# Nanobody design against a cyclophilin TM1367-like protein

The target is the cyclophilin TM1367-like domain-containing protein of a Thermoprotei archaeon.

Target sequence: MLLSEKLKVIEVYKGAPEAIRKIIFSNPKYRVEIEIPEEIFDRIGGEEKIAPGHELLFQISSEKIDPKDWDLYAWGLPYIIKEKEEGKKILISMGGLQCIITSSEKIDLKLMEKIYLMIKVL

Starting nanobody, numbered sequentially like the target: QVQLVESGGGLVRPGGSLRLSCAASGSNVDISFMGWYRQAPGKQRELVARISYSGRTKYADSVKGRFTISRDNAKNAVYLQMNSLKPEDTAVYYCNAVSLENDFTDYWGQGTQVTVSS

The two are predicted to dock like this:
């Protein structure tokens, strides 16, 4: 398990192109911005369940996880890791969509090594 | 915006102790790090101590073993216990908080004076 956190939704907005929804969620240790298709956003609860102040579970694994208990299950490749004194910023490609993680904690993500991302709406 | 309110500064004799306190209030911004910097007249501001949300600490070499930083996450508060104070510790002490927004954003308090003099 590379990351497993309960995070609070900070902002939800439409991306460019318009068929993309952007979600920013965080806690004091991590900040995540993820792009998902609008259709998927609607199916996992839409604005009724994914809005500022709402909570979700976010998980990253180096190994496949049973998707049954997750609302979103995707894979990605970290393609940029920016090291900083306070932590790191990681850009992850999910087949043309992006996930950006800003972390104040150690997270053992390696460039171009496949990872799995999971979201459960609470 | 995050607002930082400092307290606990003052005048103390060498060998004495002081405890600085700082509380963060304001917006719904999650605070990742909190800490203390100091600036003496004619010198650059320097890190004294910082502490992460998970409790990882860093200290300036000049204060190791004498100063202890701690944090109360429920109150968004940070504390600096300063023991065995020396004249060289005389400075304005600034509370600092760091959020993860915009690749780590710093917030600063107004500063509190610590004077160590016989």
């Amino acid at each position: 398990m590379l990351l497993s956190e309960k995070l609070k939704v900070i902002e939800v907005y439409k991306g460019a192109p318009e068929a993309i929804r952007k979600i920013i969620f965080s806690n004091p240790k991590y900040r995540v911005e993820i792009e998902i298709p609008e259709e998927i956003f609607d199916r996992i609860g839409g604005e009724e369940k994914i809005a500022p102040g709402h909570e979700l579970l976010f998980q990253i694994s180096s190994e496949k996880i049973d998707p049954k208990d997750w609302d979103l299950y995707a894979w990605g490749l970290p393609y940029i890791i920016k090291e900083k004194e306070e932590g790191k910023k990681i850009l992850i490609s999910m087949g043309g969509l992006q996930c950006i993680i800003t972390s104040s904690e150690k997270i053992d993500l390696k460039l171009m090594e496949k990872i799995y991302l999971m979201i459960k709406v609470l | 915006q995050v607002q930082l309110v400092e307290s606990g500064g003052g005048l103390v004799r060498p060998g004495g102790s002081l405890r600085l306190s700082c509380a963060a209030s304001g917006s719904n911004v999650d605070i990742s790090f909190m800490g203390w910097y100091r600036q003496a007249p004619g010198k650059q501001r320097e890190l004294v101590a910082r502490i992460s949300y998970s409790g990882r600490t860093k200290y300036a070499d000049s204060v190791k073993g004498r100063f202890t930083i701690s944090r109360d996450n429920a109150k968004n508060a940070v504390y600096l216990q300063m023991n065995s104070l020396k004249p060289e510790d005389t400075a304005v002490y600034y509370c600092n908080a760091v959020s993860l927004e915009n690749d780590f954003t710093d917030y600063w308090g107004q500063g509190t004076q610590v004077t160590v003099s016989s």

Nothing here is measured: all structures and effects on binding are predictions.

## CDR2 and the neighbouring loops

The first design combines p.Ile31Thr in CDR1 with p.Arg50Gly and p.Lys58Arg in CDR2. In simulations, it is predicted to bind far less favorably than the starting nanobody, which remains the current lead. Binder Arg50 and Lys58 originally form salt bridges with target Glu85, while Ile31 grazes target Pro28. The variant cannot be placed reliably on the target. Losing a positive charge may contribute, but the substitutions are not tested separately.

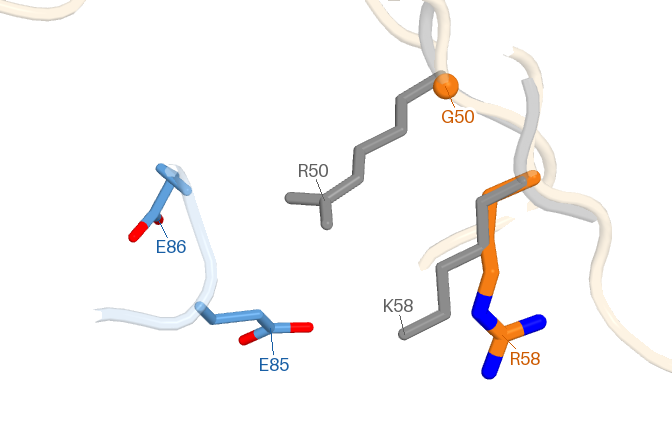
The p.Lys58Arg and p.Arg50Gly substitutions, overlaid on the earlier pose near target Glu85 and Glu86, with old side chains gray, new ones orange and target residues blue. Throughout, dashed lines are the polar contacts of just the one model drawn; some don't hold up in repeat predictions, and the text doesn't count them.

Next is p.Tyr53Val in CDR2, predicted to give a looser binder than the current lead. The tyrosine lies against target Pro28 and Lys29, whereas valine reaches only Pro28. The ring probably covers this loop better, and it stays.

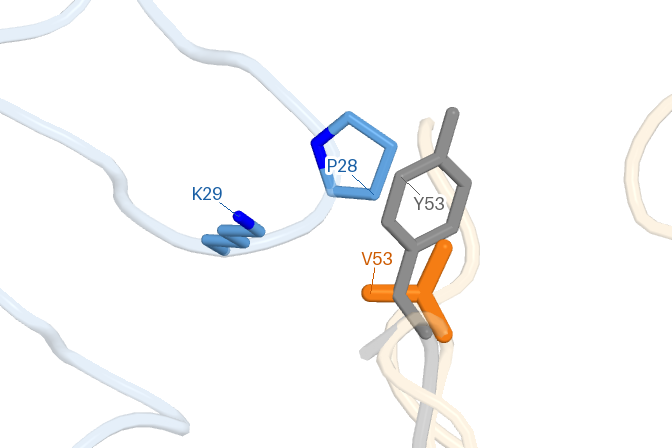
Binder p.Tyr53Val beside target Pro28 and Lys29.

Relative to the current lead, p.Tyr53Leu and p.Ser54Lys in CDR2 with p.Leu100Asn in CDR3 make the computed interaction much weaker. They replace the ring on target Pro28 and Lys29, a hydroxyl bonded to target Glu105, and a leucine resting on target Tyr30, Arg31 and Thr102. No dependable complex emerges to show which loss matters, and all are dropped.

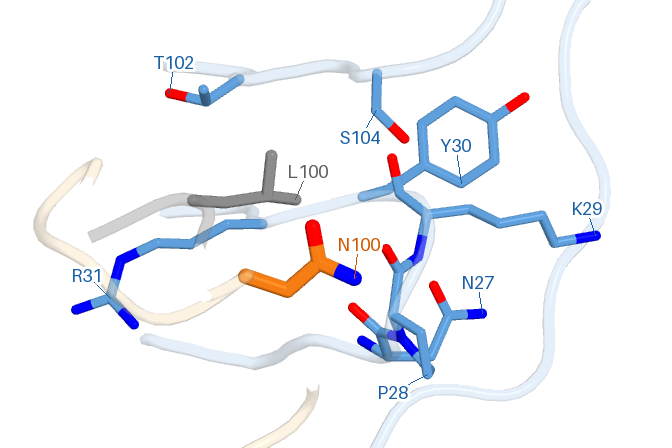
Binder p.Leu100Asn, overlaid on the earlier pose near target Tyr30, Arg31 and Thr102.

Consider p.Ile31Phe in CDR1, which is expected to worsen binding greatly. The isoleucine only brushes target Pro28 and the variant has no trustworthy placement, so contacts do not explain the result. The larger ring might distort the loop, and isoleucine is retained.

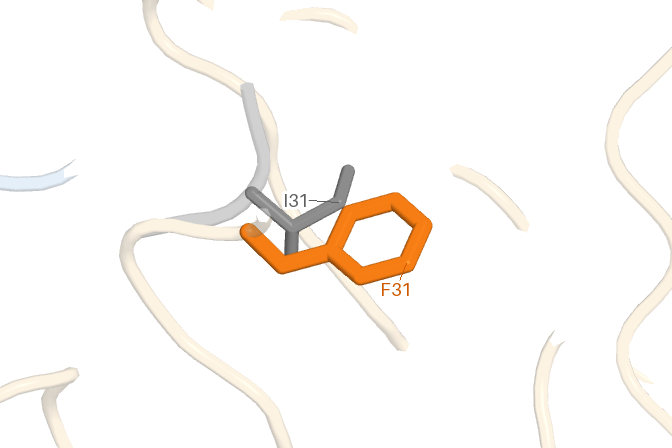
Binder p.Ile31Phe, with no target residue close enough to draw.

## CDR3 and CDR1

After p.Val98Ile in CDR3, predicted binding improves, and this design becomes the current lead. Valine has no persistent target contact, while isoleucine just reaches target Glu86. So faint a contact explains little, though the extra carbon may improve packing at the loop's base.

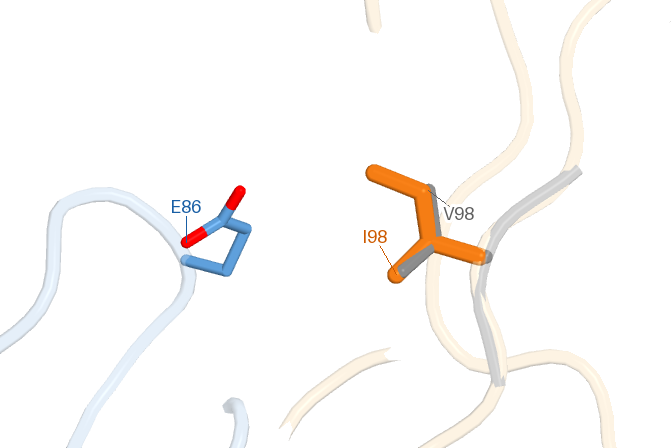
Binder p.Val98Ile near target Glu86.

In simulations, a design with p.Phe33Tyr in CDR1 and p.Leu100Phe and p.Phe104Pro in CDR3 is computed to bind far less favorably than the current lead, and is discarded. Beforehand, Phe33 meets target Glu86 and Ser104, Leu100 sits by target Tyr30, and Phe104 covers target Lys84, Glu86, Gly87 and Thr102. Afterwards, no convincing complex forms. Added bulk or proline's backbone restriction could be responsible.

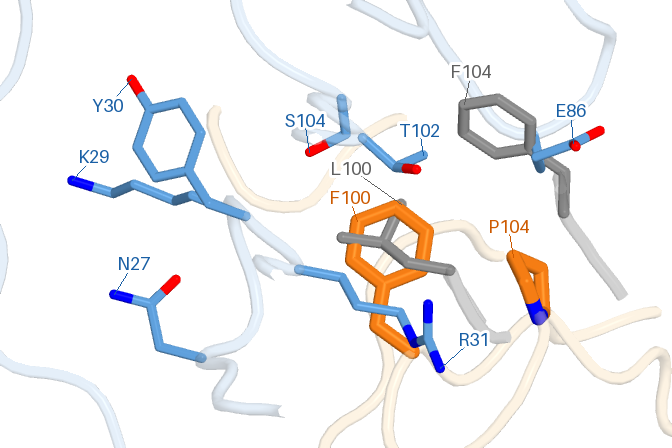
Binder p.Leu100Phe and p.Phe104Pro near target Tyr30, Arg31, Glu86 and Thr102.

With p.Val29Ala in CDR1, the nanobody is modelled as about as tight a binder as the current lead. Neither side chain holds a lasting contact with the target, which fits the neutral result. The substitution is not adopted from this design.

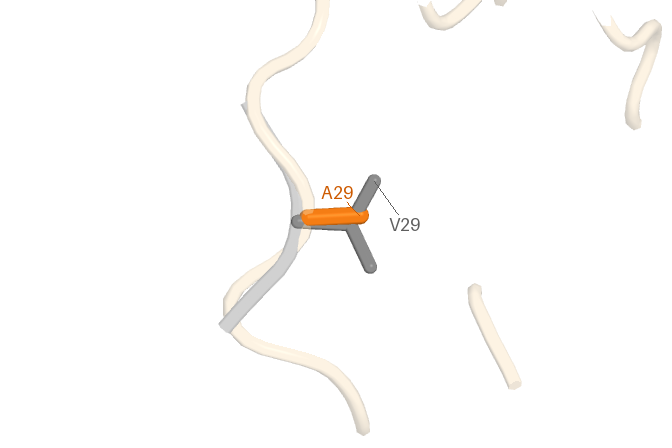
Binder p.Val29Ala, with no target residue close enough to draw.

Against the current lead, p.Asp30Gly in CDR1 makes the predicted interaction neither clearly stronger nor weaker. Aspartate hydrogen-bonds to target Ser26 and lies against Asn27 and Pro28. Glycine only grazes that proline, but binder Val29 now meets target Ile10. The new hydrophobic contact may offset the losses, and the lead is unchanged.

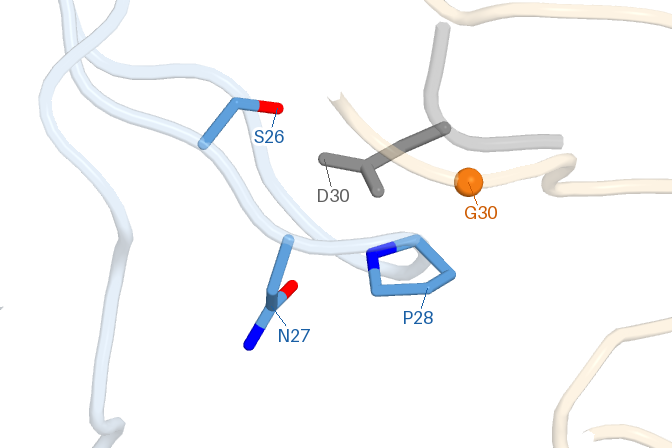
Binder p.Asp30Gly beside target Ser26, Asn27 and Pro28.

## The target's charged stretch, Lys82 to Lys89

Take p.Arg50Met and p.Arg56Ile in CDR2 with p.Phe104Thr in CDR3, which together are expected to worsen binding sharply. In the current lead, Arg50 only skims target Glu85 and Glu86, Arg56 bonds to target Glu105 and the Ser104 backbone, and Phe104 spans target Lys84, Glu86, Gly87 and Thr102. The variant finds no reliable position and is dropped. Losing the ring is a plausible cause, but two positive charges disappear with it.

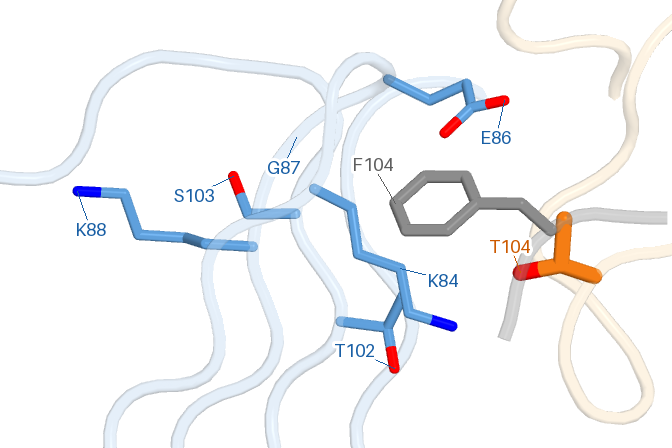
Binder p.Phe104Thr, overlaid on the earlier pose near target Lys84, Glu86, Gly87 and Thr102.

After p.Val29Ala in CDR1 with p.Asp103Phe and p.Asp106Gln in CDR3, computed binding improves, and all three enter the current lead. Binder Asp103 has a salt bridge to target Lys89. Phenylalanine gives this up, keeps the backbone hydrogen bond to target Lys84, and spreads across target Lys82, Glu83, Lys84, Lys88 and Lys89. Binder Phe104 also trades contact with target Lys84 for target Ser104.

Binder Ala29 stays clear of the target, and Gln106 gains a faint contact with target Glu86. Lysines have long hydrocarbon stems that can support a ring, so Phe103 may well contribute, although this design does not isolate it.

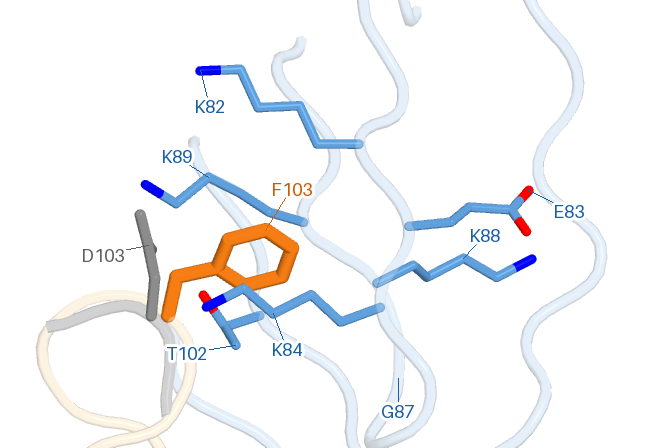
Binder p.Asp103Phe among target Lys82, Glu83, Lys84, Lys88 and Lys89.

Simulated with p.Ser32Met in CDR1 and p.Phe103Val and p.Gln106Asn in CDR3, the nanobody is expected to bind far less favorably than the current lead. The substitutions remove a hydroxyl bonded to the target's Pro28 backbone, replace the ring on its lysines, and shorten the side chain near its Glu86. The resulting geometry is uncertain, no single cause can be assigned, and none of the three is kept.

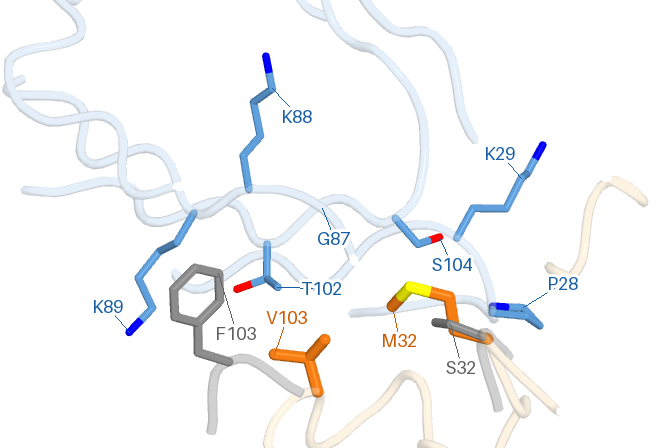
Binder p.Phe103Val and p.Ser32Met, overlaid on the earlier pose near target Pro28, Lys88 and Lys89.

## Target Thr102 to Glu105 and adjoining surfaces

The next design carries p.Arg56Gly in CDR2 and is predicted to bind about as tightly as the current lead. Arginine forms a salt bridge with target Glu105 and a hydrogen bond to the target's Ser104 backbone, while glycine has no stable contact. These bonds may only just repay the cost of shedding water and ordering a long side chain. Arginine stays.

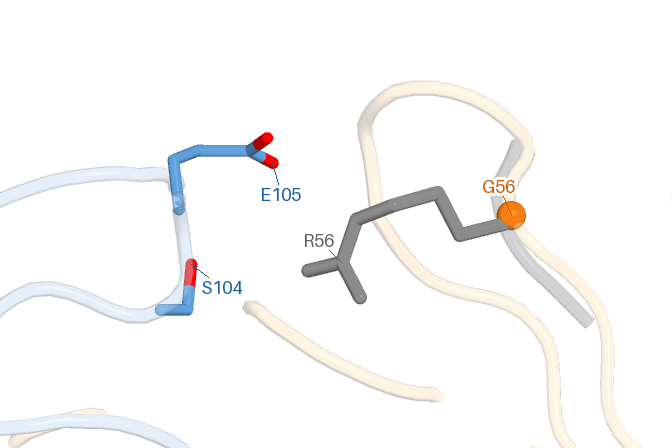
Binder p.Arg56Gly beside target Ser104 and Glu105.

Relative to the current lead, p.Leu100Phe alone makes the modelled interaction much weaker. This CDR3 leucine nestles among target Lys29, Tyr30, Arg31 and Thr102, whereas the variant has no well-defined binding mode. Both residues are hydrophobic, so size or shape is the likely problem. Leucine is retained.

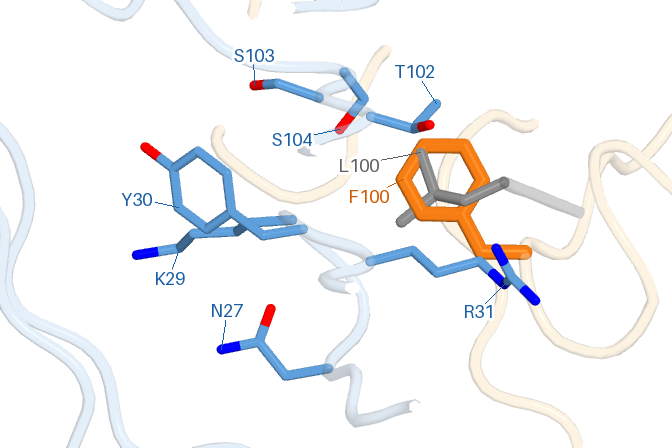
Binder p.Leu100Phe among target Lys29, Tyr30, Arg31 and Thr102.

Consider p.Phe103Gln in CDR3, which is expected to worsen binding greatly. The ring's broad contact with the target's lysines gives way to a complex that cannot be modelled with confidence. Glutamine could still make the backbone hydrogen bond, which suggests that the large nonpolar surface matters. Phenylalanine stays.

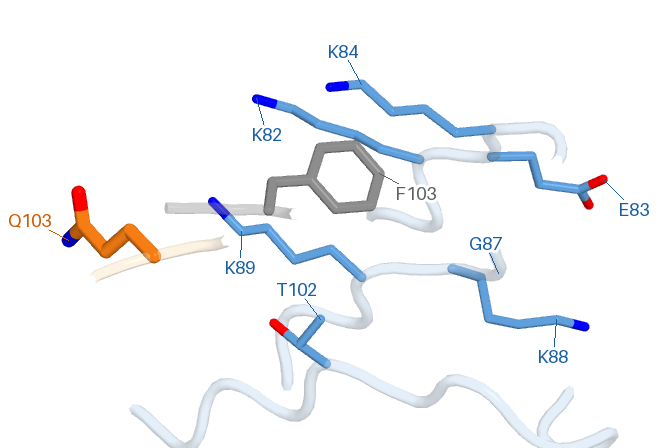
Binder p.Phe103Gln, overlaid on the earlier pose near target Lys82, Lys84, Lys88 and Lys89.

After p.Phe33Lys in CDR1, predicted binding deteriorates, so the current lead stands. Phenylalanine rests on target Glu86 and Ser104, while lysine keeps the serine contact and hydrogen-bonds to the Glu86 backbone. Binder Gln106 also bonds to that glutamate, and Phe104 reaches target Ser103. However, binder Ser32 loses its bond to target Pro28, and Phe103 leaves target Glu83. The gains apparently do not make up for the ring and these losses.

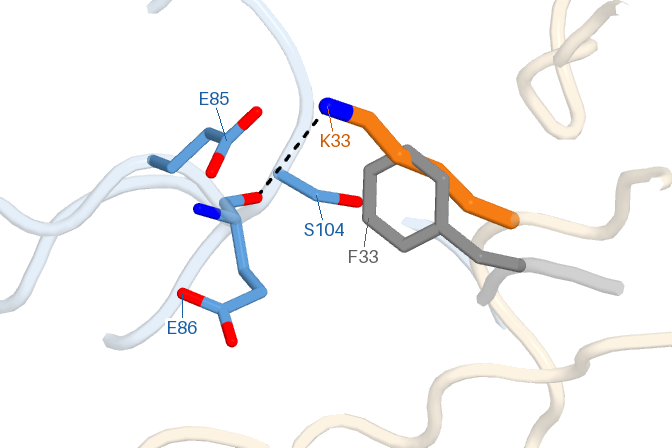
Binder p.Phe33Lys beside target Glu85, Glu86 and Ser104.

## The CDR1 and CDR2 contacts

In simulations of p.Asp30Gly on the present background, the variant is predicted to bind more favorably than the current lead, and replaces it. This CDR1 position again gives up its hydrogen bond to target Ser26 and its packing against Asn27 and Pro28, only brushing the proline. Binder Ala29 now settles against target Ile10. The same substitution is neutral in the earlier design, so its value seems to depend on the neighbouring alanine or the altered CDR3.

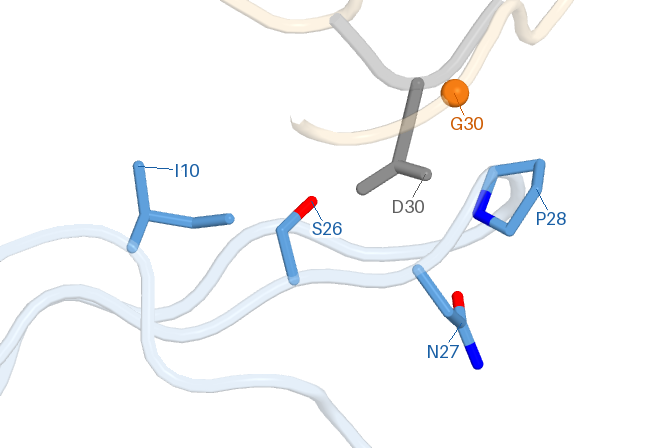
Binder p.Asp30Gly with target Ile10, Ser26, Asn27 and Pro28.

Evaluated alone, p.Ser54Lys in CDR2 is predicted to give a far looser binder than the current lead, and is rejected. Serine hydrogen-bonds to target Glu105, whereas the lysine variant has no dependable placement. Despite its complementary charge, lysine may be too long for this space.

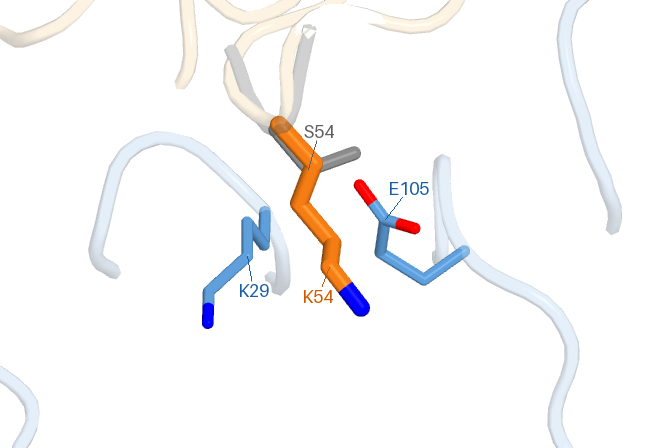
Binder p.Ser54Lys, overlaid on the earlier pose near target Lys29 and Glu105.

## The whole interface

The best design carries p.Val29Ala, p.Asp30Gly, p.Val98Ile, p.Asp103Phe and p.Asp106Gln. It is predicted to bind far better than the starting nanobody, with a confidently modelled interface.

Final sequence: QVQLVESGGGLVRPGGSLRLSCAASGSNAGISFMGWYRQAPGKQRELVARISYSGRTKYADSVKGRFTISRDNAKNAVYLQMNSLKPEDTAVYYCNAISLENFFTQYWGQGTQVTVSS

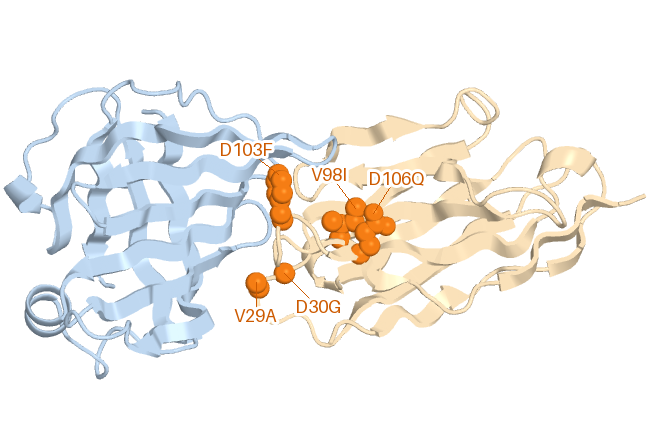
The final complex, with the target pale blue, the binder pale orange and side chains that differ from the start as orange spheres.

The predictions favor nonpolar packing against this highly charged target. In CDR3, Phe103 lies across the target's lysines, Phe104 covers target Glu86, Gly87, Thr102 and Ser104, and Leu100 fits beside target Tyr30 and Arg31. Isoleucine is preferred to valine at binder position 98. Aromatic rings are also favored at binder positions 33 and 53.

Small residues suit binder positions 29 and 30 in this background, where Ala29 meets target Ile10 and the Asn28 backbone bonds to target Lys8. Binder Ser32 and Ser54 supply compact hydrogen bonds to the target's Pro28 backbone and Glu105. Binder Lys58 and Arg56 pair with target Glu85 and Glu105, although the arginine appears dispensable.

The models disfavor phenylalanine at binder positions 31 and 100, lysine at 33 and 54, valine at 53 and glutamine at 103. Fitting the surface appears to count for more than simply matching its charges.